# Editing a helical minibinder against a thioredoxin domain-containing protein

The target, a thioredoxin domain-containing protein: MTQTRRQFLKTTALATAAFCLAGSSLALAQTVDQDELVKPGPLGDKILGDENAPVTIVEYASMTCGHCANFHKRTYPELKADYIDTGKVRFIFREFPLDPVAAGAFMLARCAPADKYFEIVDIMFEQQRTWAFTDNPYQSMLDFSKQIGFTKESFEECLGNQGLLDAIDAVKNRGASEFGVNSTPTFFINGEKHSGALSIEEMGKLIDANL

The starting 75-residue minibinder: MKEKIIARIEEIEELFEEIEELLEELRELVEEGSEESIKEAKKVIRKIAFRAFAINMSLLQIKKKIKQMIKEAKQ

In silico complex, binder last:
């Protein structure tokens, strides 16, 4: 409060002084409206944990992001076991494709049976290098998709679904324009923004502070 | 229907223009031939491969809409 008012008084000669008077400080740009954040997009959210958990974590991730894969390997298993499965955390996973290959991967996860979404995301991150970073990602993704229950025909039907692609892009665009997501992974812990692959120690501290 | 197909064609045309620029960059890096230039060339190849993936998706989307147009024309 006092830093915002002190900064405002020194800069009131600028056209942006009225925005500072609205009670927002530049330091609070890392906190978003939790009620707006948890509203689902057109595809609905992919959620784990108790809907009434005291802590909600929203993750924006790209399936081709190496830091996302590292978080999924090193932190996510303990987050799930110690916080999500125990009722402390409601975990919402949101698509933020950084490239067309990531968009295609999210489309496949959404085309699969709904109860397989997180299992498929787990496998996609675990095997990321085998489908994302090859000489021919299209063929590699087709080959990979057969391991998770696709045929060539169902793969093509899925990736040809313009409406699904548009809806995934809408999830990304909302994350960028409304919540300031500009990198992956980005986490919101009860509305507070944290960029980068958090360790279980860092994430545990943030969760415990809200219990 | 036709407007959505034309939009996908325009996206493919834009992706081809981007690939042409990347191929020129790749040619220059290969002609320079240093260890550092070849390392950079690998990154350019990945950028091209990602755009090729996008072209394939757009073609699948066009194919699906053309099938729908044929089905509707039979009624």
């Amino acid at each position: 409060m006092t830093q915002t008012r002190r900064q405002f008084l020194k800069t009131t000669a600028l056209a942006t002084a009225a925005f500072c008077l609205a009670g927002s400080s530049l330091a609070l740009a890392q906190t978003v409206d939790q009620d707006e954040l948890v509203k689902p997009g057109p595809l609905g959210d992919k959620i784990l944990g108790d809907e009434n958990a005291p802590v909600t974590i929203v993750e924006y991730a790209s399936m081709t992001c190496g830091h996302c894969a590292n978080f999924h390997k090193r932190t996510y298993p303990e987050l799930k076991a110690d916080y999500i499965d125990t009722g402390k955390v409601r975990f919402i996973f949101r698509e933020f494709p950084l490239d067309p290959v990531a968009a295609g991967a999210f489309m496949l996860a959404r085309c699969a049976p709904a109860d397989k979404y997180f299992e498929i995301v787990d496998i996609m991150f675990e095997q990321q290098r085998t489908w994302a970073f090859t000489d021919n990602p299209y063929q590699s993704m087709l080959d990979f998709s057969k391991q998770i229950g696709f045929t060539k025909e169902s793969f093509e039907e899925c990736l040809g679904n313009q409406g699904l692609l548009d809806a995934i892009d809408a999830v990304k665009n909302r994350g960028a324009s409304e919540f300031g997501v500009n990198s992956t992974p980005t986490f919101f812990i009860n509305g507070e923004k944290h960029s980068g692959a958090l360790s279980i120690e860092e994430m545990g501290k943030l969760i415990d502070a809200n219990l | 229907m036709k407007e959505k197909i034309i939009a996908r064609i325009e996206e493919i045309e834009e992706l081809f223009e981007e690939i042409e620029e990347l191929l020129e960059e790749l040619r220059e890096l290969v002609e320079e031939g240093s260890e550092e230039s070849i390392k950079e060339a690998k990154k350019v190849i990945r950028k091209i491969a990602f755009r090729a993936f996008a072209i394939n998706m757009s073609l699948l989307q066009i194919k699906k809409k053309i099938k729908q147009m044929i089905k509707e024309a039979k009624q």

The site on the target had a largely nonpolar middle, formed by the helical residues P100, V101, G104, P137, Y138, M141 and L159. On one side lay loops carrying D99, A132, F133 and D135, and on the other a helical stretch with E156, E157, G160 and Q162. The binder laid its second helix across this surface, with R8 reaching in from the first.

Nothing here was measured; every structure and outcome is a computed prediction. Each round edited the current lead and was compared with it.

## Round 1: R8->T, N56->V, M57->V

In the starting binder, R8 hydrogen-bonded to target Q162, N56 rested against target Y138, and M57 touched target P100. Carrying these edits, the binder was predicted to attach far less firmly, and they were dropped.

No reliable pose emerged. Valine is short and a poor helix former, so two in a row may have unsettled the binding helix, though no edit could be blamed individually.

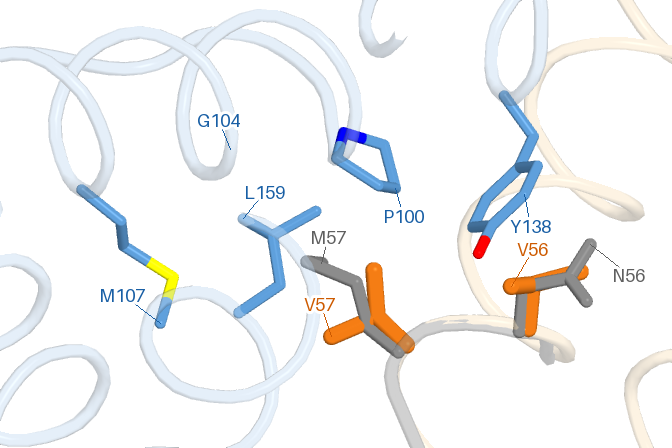
Binder edits M57->V and N56->V near target P100, M107 and Y138, with old side chains in gray, new ones in orange and target residues in blue. Throughout, dashed lines are the polar contacts of just the one model drawn; only those that persist from model to model count as bonds in the text.

## Round 2: R46->W, F50->W, N56->Q

Binder R46 lay against target F133, F50 covered target D99, V101 and P137, and N56 met target Y138. What this trio did to predicted binding was weaken it severely, so the starting design stayed.

The complex could not be modelled with confidence. Two tryptophans a helical turn apart may have been too bulky beside the target's loops.

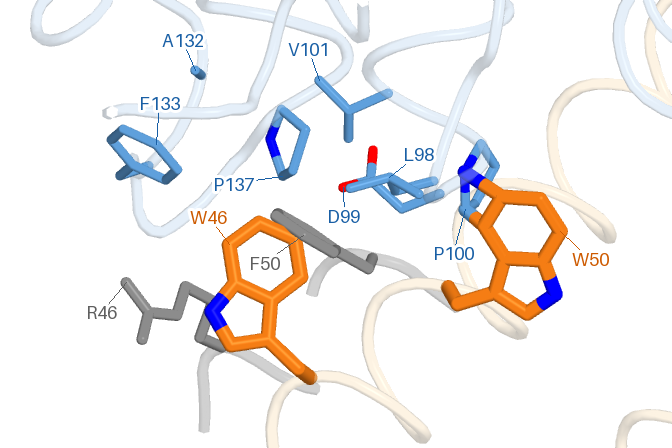
Binder edits F50->W and R46->W beside target D99, V101, F133 and P137.

## Round 3: F50->L

This round changed only the binder ring that covered target D99, V101 and P137. Once F50->L was in the sequence, predicted affinity was much lower, and the edit was set aside.

Again there was no dependable pose. Leucine keeps the nonpolar character but offers less surface, which the interface at this stage apparently could not spare.

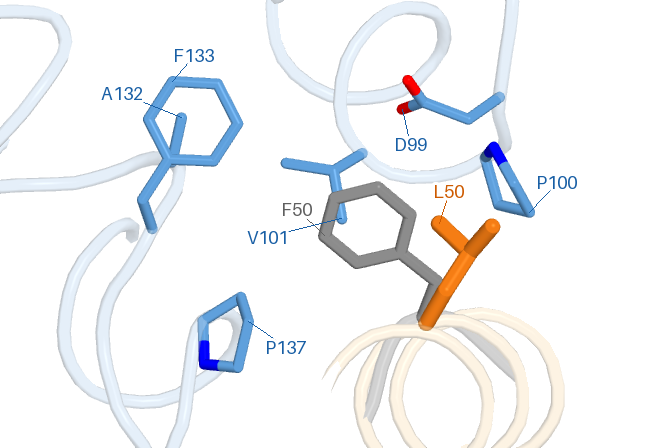
Binder edit F50->L, with the designs overlaid, near target D99, V101 and P137.

## Round 4: N56->E

Binder N56 sat against the ring of target Y138. The way I saw it, N56->E was a gain for predicted binding, and the variant became the current lead.

E56 touched the same tyrosine, so the contacts alone did not explain the gain. Glutamate favors a helix more than asparagine does, and its longer side chain may have lain more comfortably along the ring.

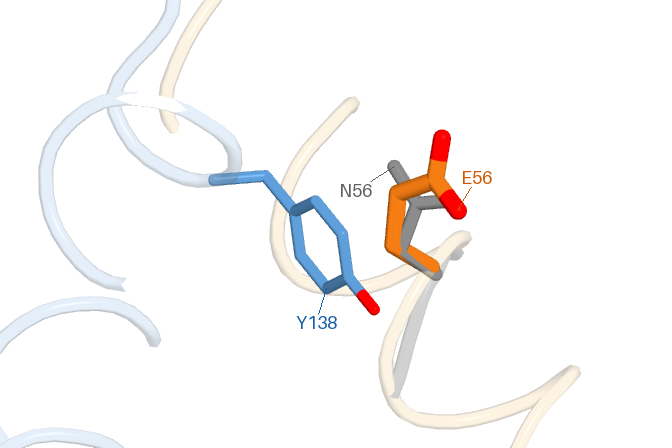
Binder edit N56->E next to target Y138.

## Round 5: A49->R, F53->L, K64->R

Binder A49 touched target P137, and K64 formed a salt bridge with target E157. F53 sat in the middle of the site, among target P100, V101, G104, P137, Y138 and M141. With these edits, the binder was expected to hold on far more weakly, and none was kept.

No trustworthy pose was found. Leucine may have underfilled the central patch, or arginine may have crowded a spot that had held only a methyl group.

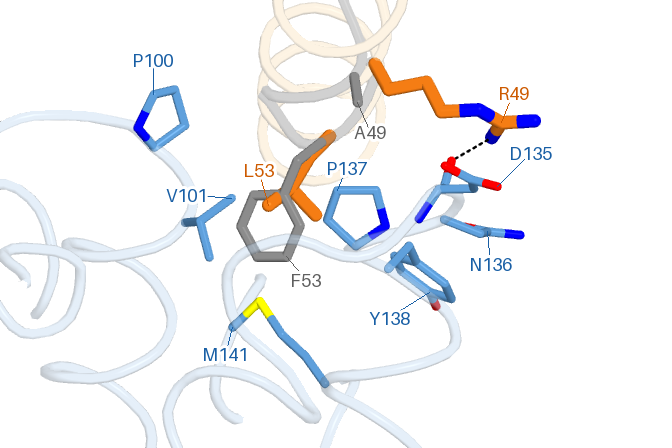
Binder edits F53->L and A49->R among target P100, V101, P137, Y138 and M141.

## Round 6: R8->E, F53->L, K63->L

In the current lead, R8 leaned on target Q162, F53 filled the central patch, and K63 only grazed target E156. The predicted effect on binding was to weaken it sharply, and the lead stood.

This variant also lacked a convincing pose. The smaller residue at 53 was again a suspect, but removing two positive charges near an acidic edge of the target could also have hurt.

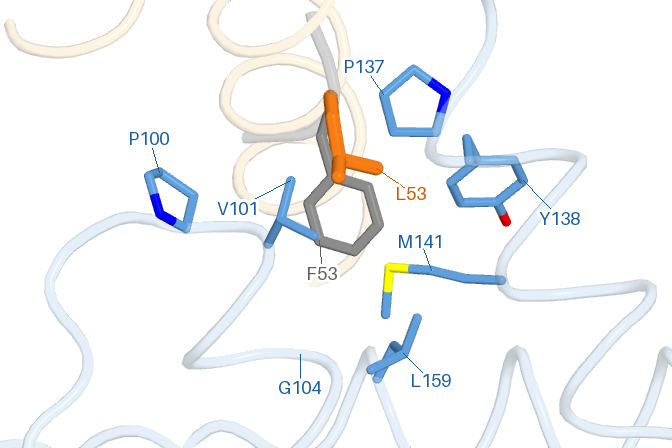
Binder edit F53->L facing target P100, V101, G104, P137, Y138 and M141.

## Round 7: E13->I

Binder E13, on the first helix, had no lasting contact with the target. With E13->I in place, computed affinity was essentially unchanged, and the edit was not adopted in this round.

I13 stayed clear of the target too. Elsewhere, binder Q61 picked up a hydrogen bond to the backbone of target L159, with no evident benefit.

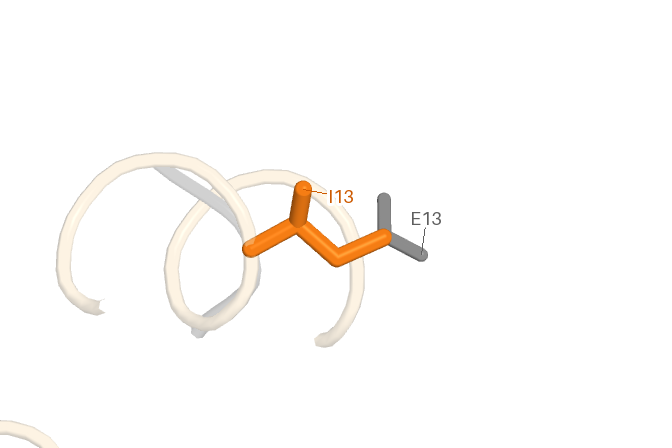
Binder edit E13->I, with no target residue close enough to be drawn.

## Round 8: E13->I, I45->K

Neither E13 nor I45, on the binder's second helix, touched the target consistently. I read the pair as a predicted gain for binding, and both edits entered the current lead.

K45 formed a salt bridge with target D135, while I13 still made no steady contact. Since E13->I alone had made little difference, the lysine probably deserved the credit. Its long, positive side chain could reach a loop carboxylate that isoleucine had no way to pair with.

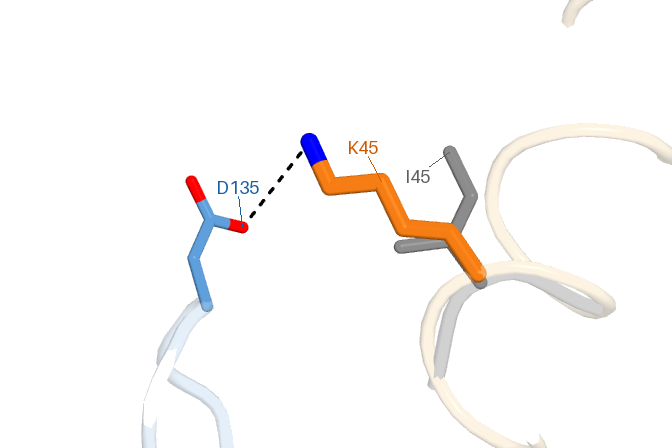
Binder edit I45->K beside target D135.

## Round 9: S34->G, K64->Q

Binder S34 lay in the loop between the helices, off the interface, and K64 was paired with target E157. Carrying both edits, the binder was predicted to attach more firmly, and both were kept.

Q64 traded the salt bridge for a hydrogen bond to the backbone of target E157 and settled against target G160. A glycine leaves the nearby backbone accessible, which may have suited an amide. G34 stayed off the target but could have eased the binder's turn, so the credit remained undivided.

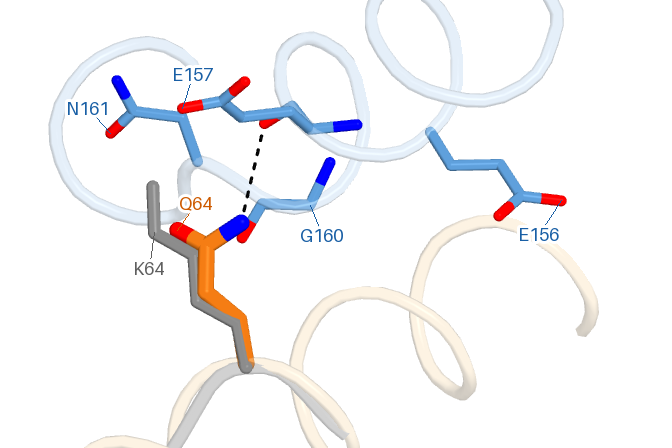
Binder edit K64->Q near target E156, E157 and G160.

## Round 10: L23->K, F50->L, Q61->I

Binder L23 had no regular target contact, and F50 touched target D99, V101, F133 and P137. Q61 lay on target G160 and Q162 and hydrogen-bonded to the backbone of L159. What these edits did to modelled binding was strengthen it, and all three were carried forward.

L50 kept only target D99 and V101, while binder R46 gained a salt bridge with D99 and a hydrogen bond to the backbone of target A132. I61 packed against target G160 and Q162 without the hydrogen bond. K23 stayed off the interface, and binder R8 lost its packing against Q162.

F50->L alone had fared badly in round 3, so context mattered. Perhaps the smaller side chain made room for R46, which paid off only with the other changes now holding the helix in place.

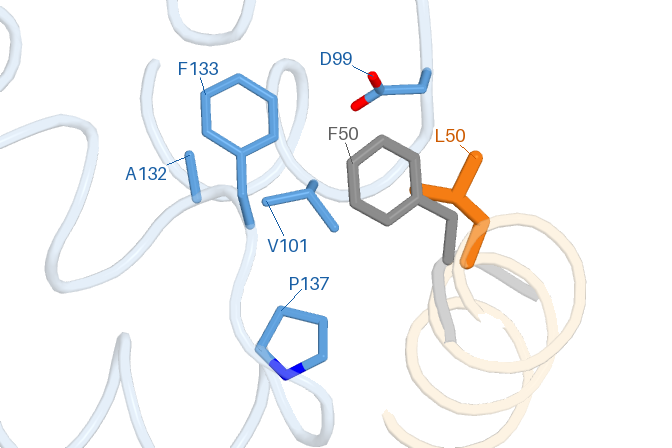
Binder edit F50->L near target D99, V101, A132, F133 and P137.

## Round 11: E56->D, Q64->K, K65->Y

Binder E56 rested on target Y138, Q64 engaged target E157 and G160, and K65 lay against target Q162. Once these edits were in, predicted affinity was far lower, and they were discarded.

The binder adopted another pose. D56 moved to target P100, K64 brushed target F133 and T134, and Y65 hydrogen-bonded to target D135. Aspartate is shorter and less helix-friendly than glutamate, which may have contributed, but the edits were not separated.

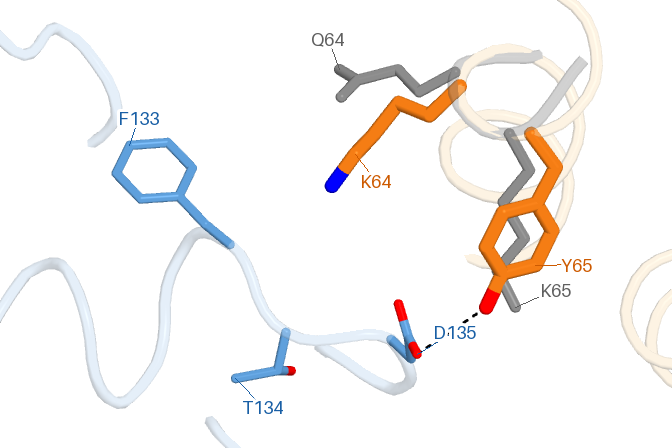
Binder edits Q64->K and K65->Y, with the designs overlaid, near target F133, T134 and D135.

## Round 12: I61->V

Binder I61 packed against target G160 and Q162. To my eye, trimming it by one carbon was a heavy loss for predicted binding, and isoleucine stayed.

V61 turned up against target D135 and P137, across the site, suggesting that the helix had shifted. Both glutamine and isoleucine had occupied the original spot, so valine may simply have lacked the reach.

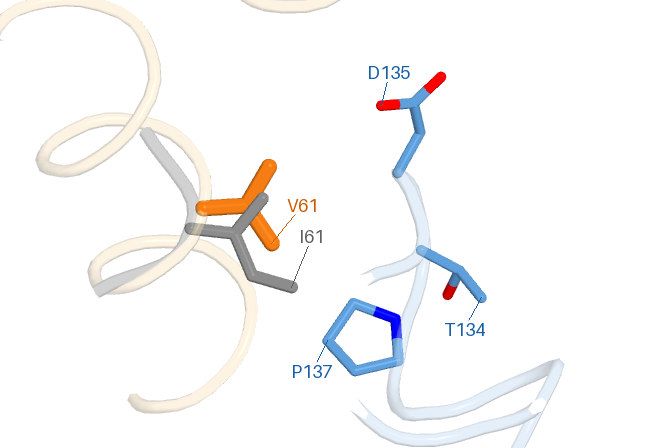
Binder edit I61->V, with the designs overlaid, near target T134, D135 and P137.

## Round 13: R8->Q, F53->L

Binder R8 hydrogen-bonded to target Q162, and F53 still filled the central patch. Carrying this pair, the binder was predicted to attach much less firmly, so the lead did not change.

In a different pose, L53 touched only target L159, and Q8 grazed target D135. The likeliest reading was that the broad phenyl ring had been holding the helix in position, although F53->L was never tested alone.

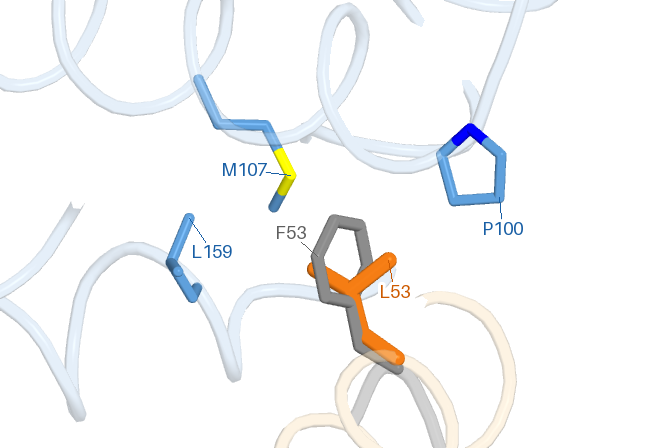
Binder edit F53->L, with the designs overlaid, near target P100, M107 and L159.

## Round 14: R8->T

This edit shortened the binder side chain that hydrogen-bonded to target Q162. Its effect on computed binding was to leave it about as it was, and R8 was retained.

T8 lost the bond and made only glancing contact with target R5. The arginine therefore seemed dispensable in this lead, which pointed suspicion for rounds 1 and 13 toward the second-helix edits.

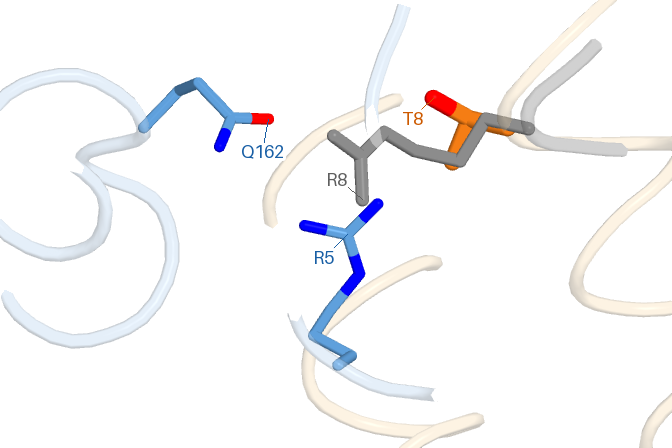
Binder edit R8->T with target R5 and Q162.

## Round 15: R8->N, A49->L, F53->W

Binder R8 bonded to target Q162, A49 sat against target P137, and F53 occupied the middle of the site. With these edits in the sequence, expected affinity was far lower, and they were rejected.

No credible pose was obtained. Enlarging two residues that both faced target P137 may have propped the helix off the surface.

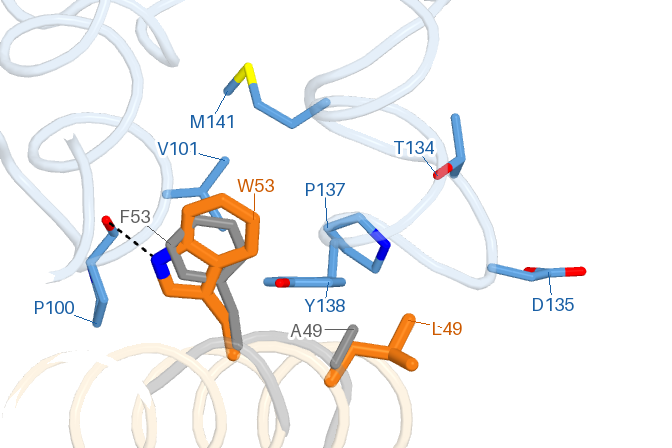
Binder edits F53->W and A49->L near target P100, V101, P137, Y138 and M141.

## Round 16: Q64->F

Binder Q64 hydrogen-bonded to the backbone of target E157 and touched G160. As I saw it, Q64->F was a non-event for predicted binding, and glutamine stayed.

F64 lay across target E156, E157 and G160. The added packing plausibly made up for the lost hydrogen bond.

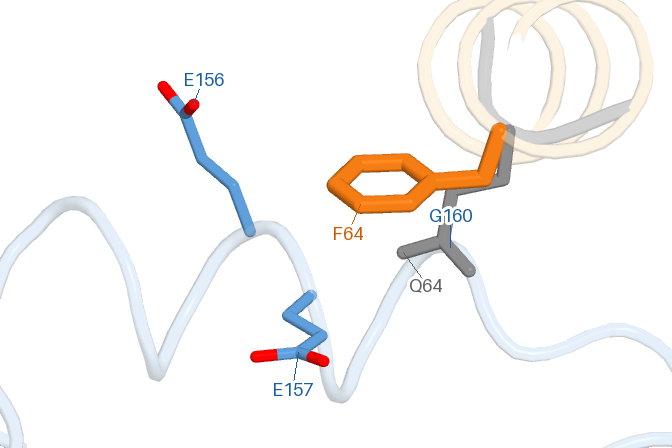
Binder edit Q64->F, with the designs overlaid, near target E156, E157 and G160.

## The resulting design

The best design came from round 10 and carried E13->I, L23->K, S34->G, I45->K, F50->L, N56->E, Q61->I and K64->Q. It was predicted to bind far better than the start, with a confidently modelled interface.

Its sequence: MKEKIIARIEEIIELFEEIEELKEELRELVEEGGEESIKEAKKVKRKIALRAFAIEMSLLIIKQKIKQMIKEAKQ

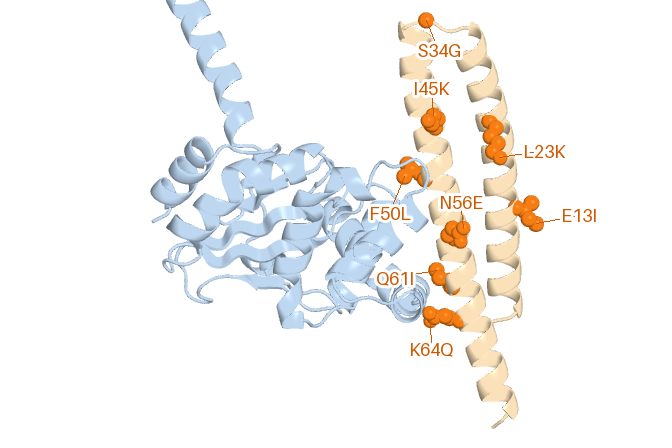
The whole final complex, with the target in pale blue, the binder in pale orange and side chains that differ from the start as orange spheres.

## What this target wants from a binder

The predictions favored a helix with a closely fitted nonpolar middle. Binder F53 covered the patch around target P100, V101, P137, Y138 and M141, flanked by small A49 and A54. M57 reached target M107 and L165, and L60 lay on target Y138, E156 and L159. Every variant that replaced A49, F53 or M57 fared much worse, though always alongside other edits.

Around that middle, the models favored positive side chains facing the target's acids: K45 with D135, R46 with D99 and K63 with E156. They preferred glutamate to asparagine at binder position 56, against target Y138, and isoleucine to valine at 61, against target G160 and Q162. Binder position 64 accepted glutamine or phenylalanine, and position 8 arginine or threonine.

The predictions argued against resizing F53, adding bulk beside target P137, or shortening I61. Leucine at binder position 50 was favored only in the company of other edits, so it should not be copied alone.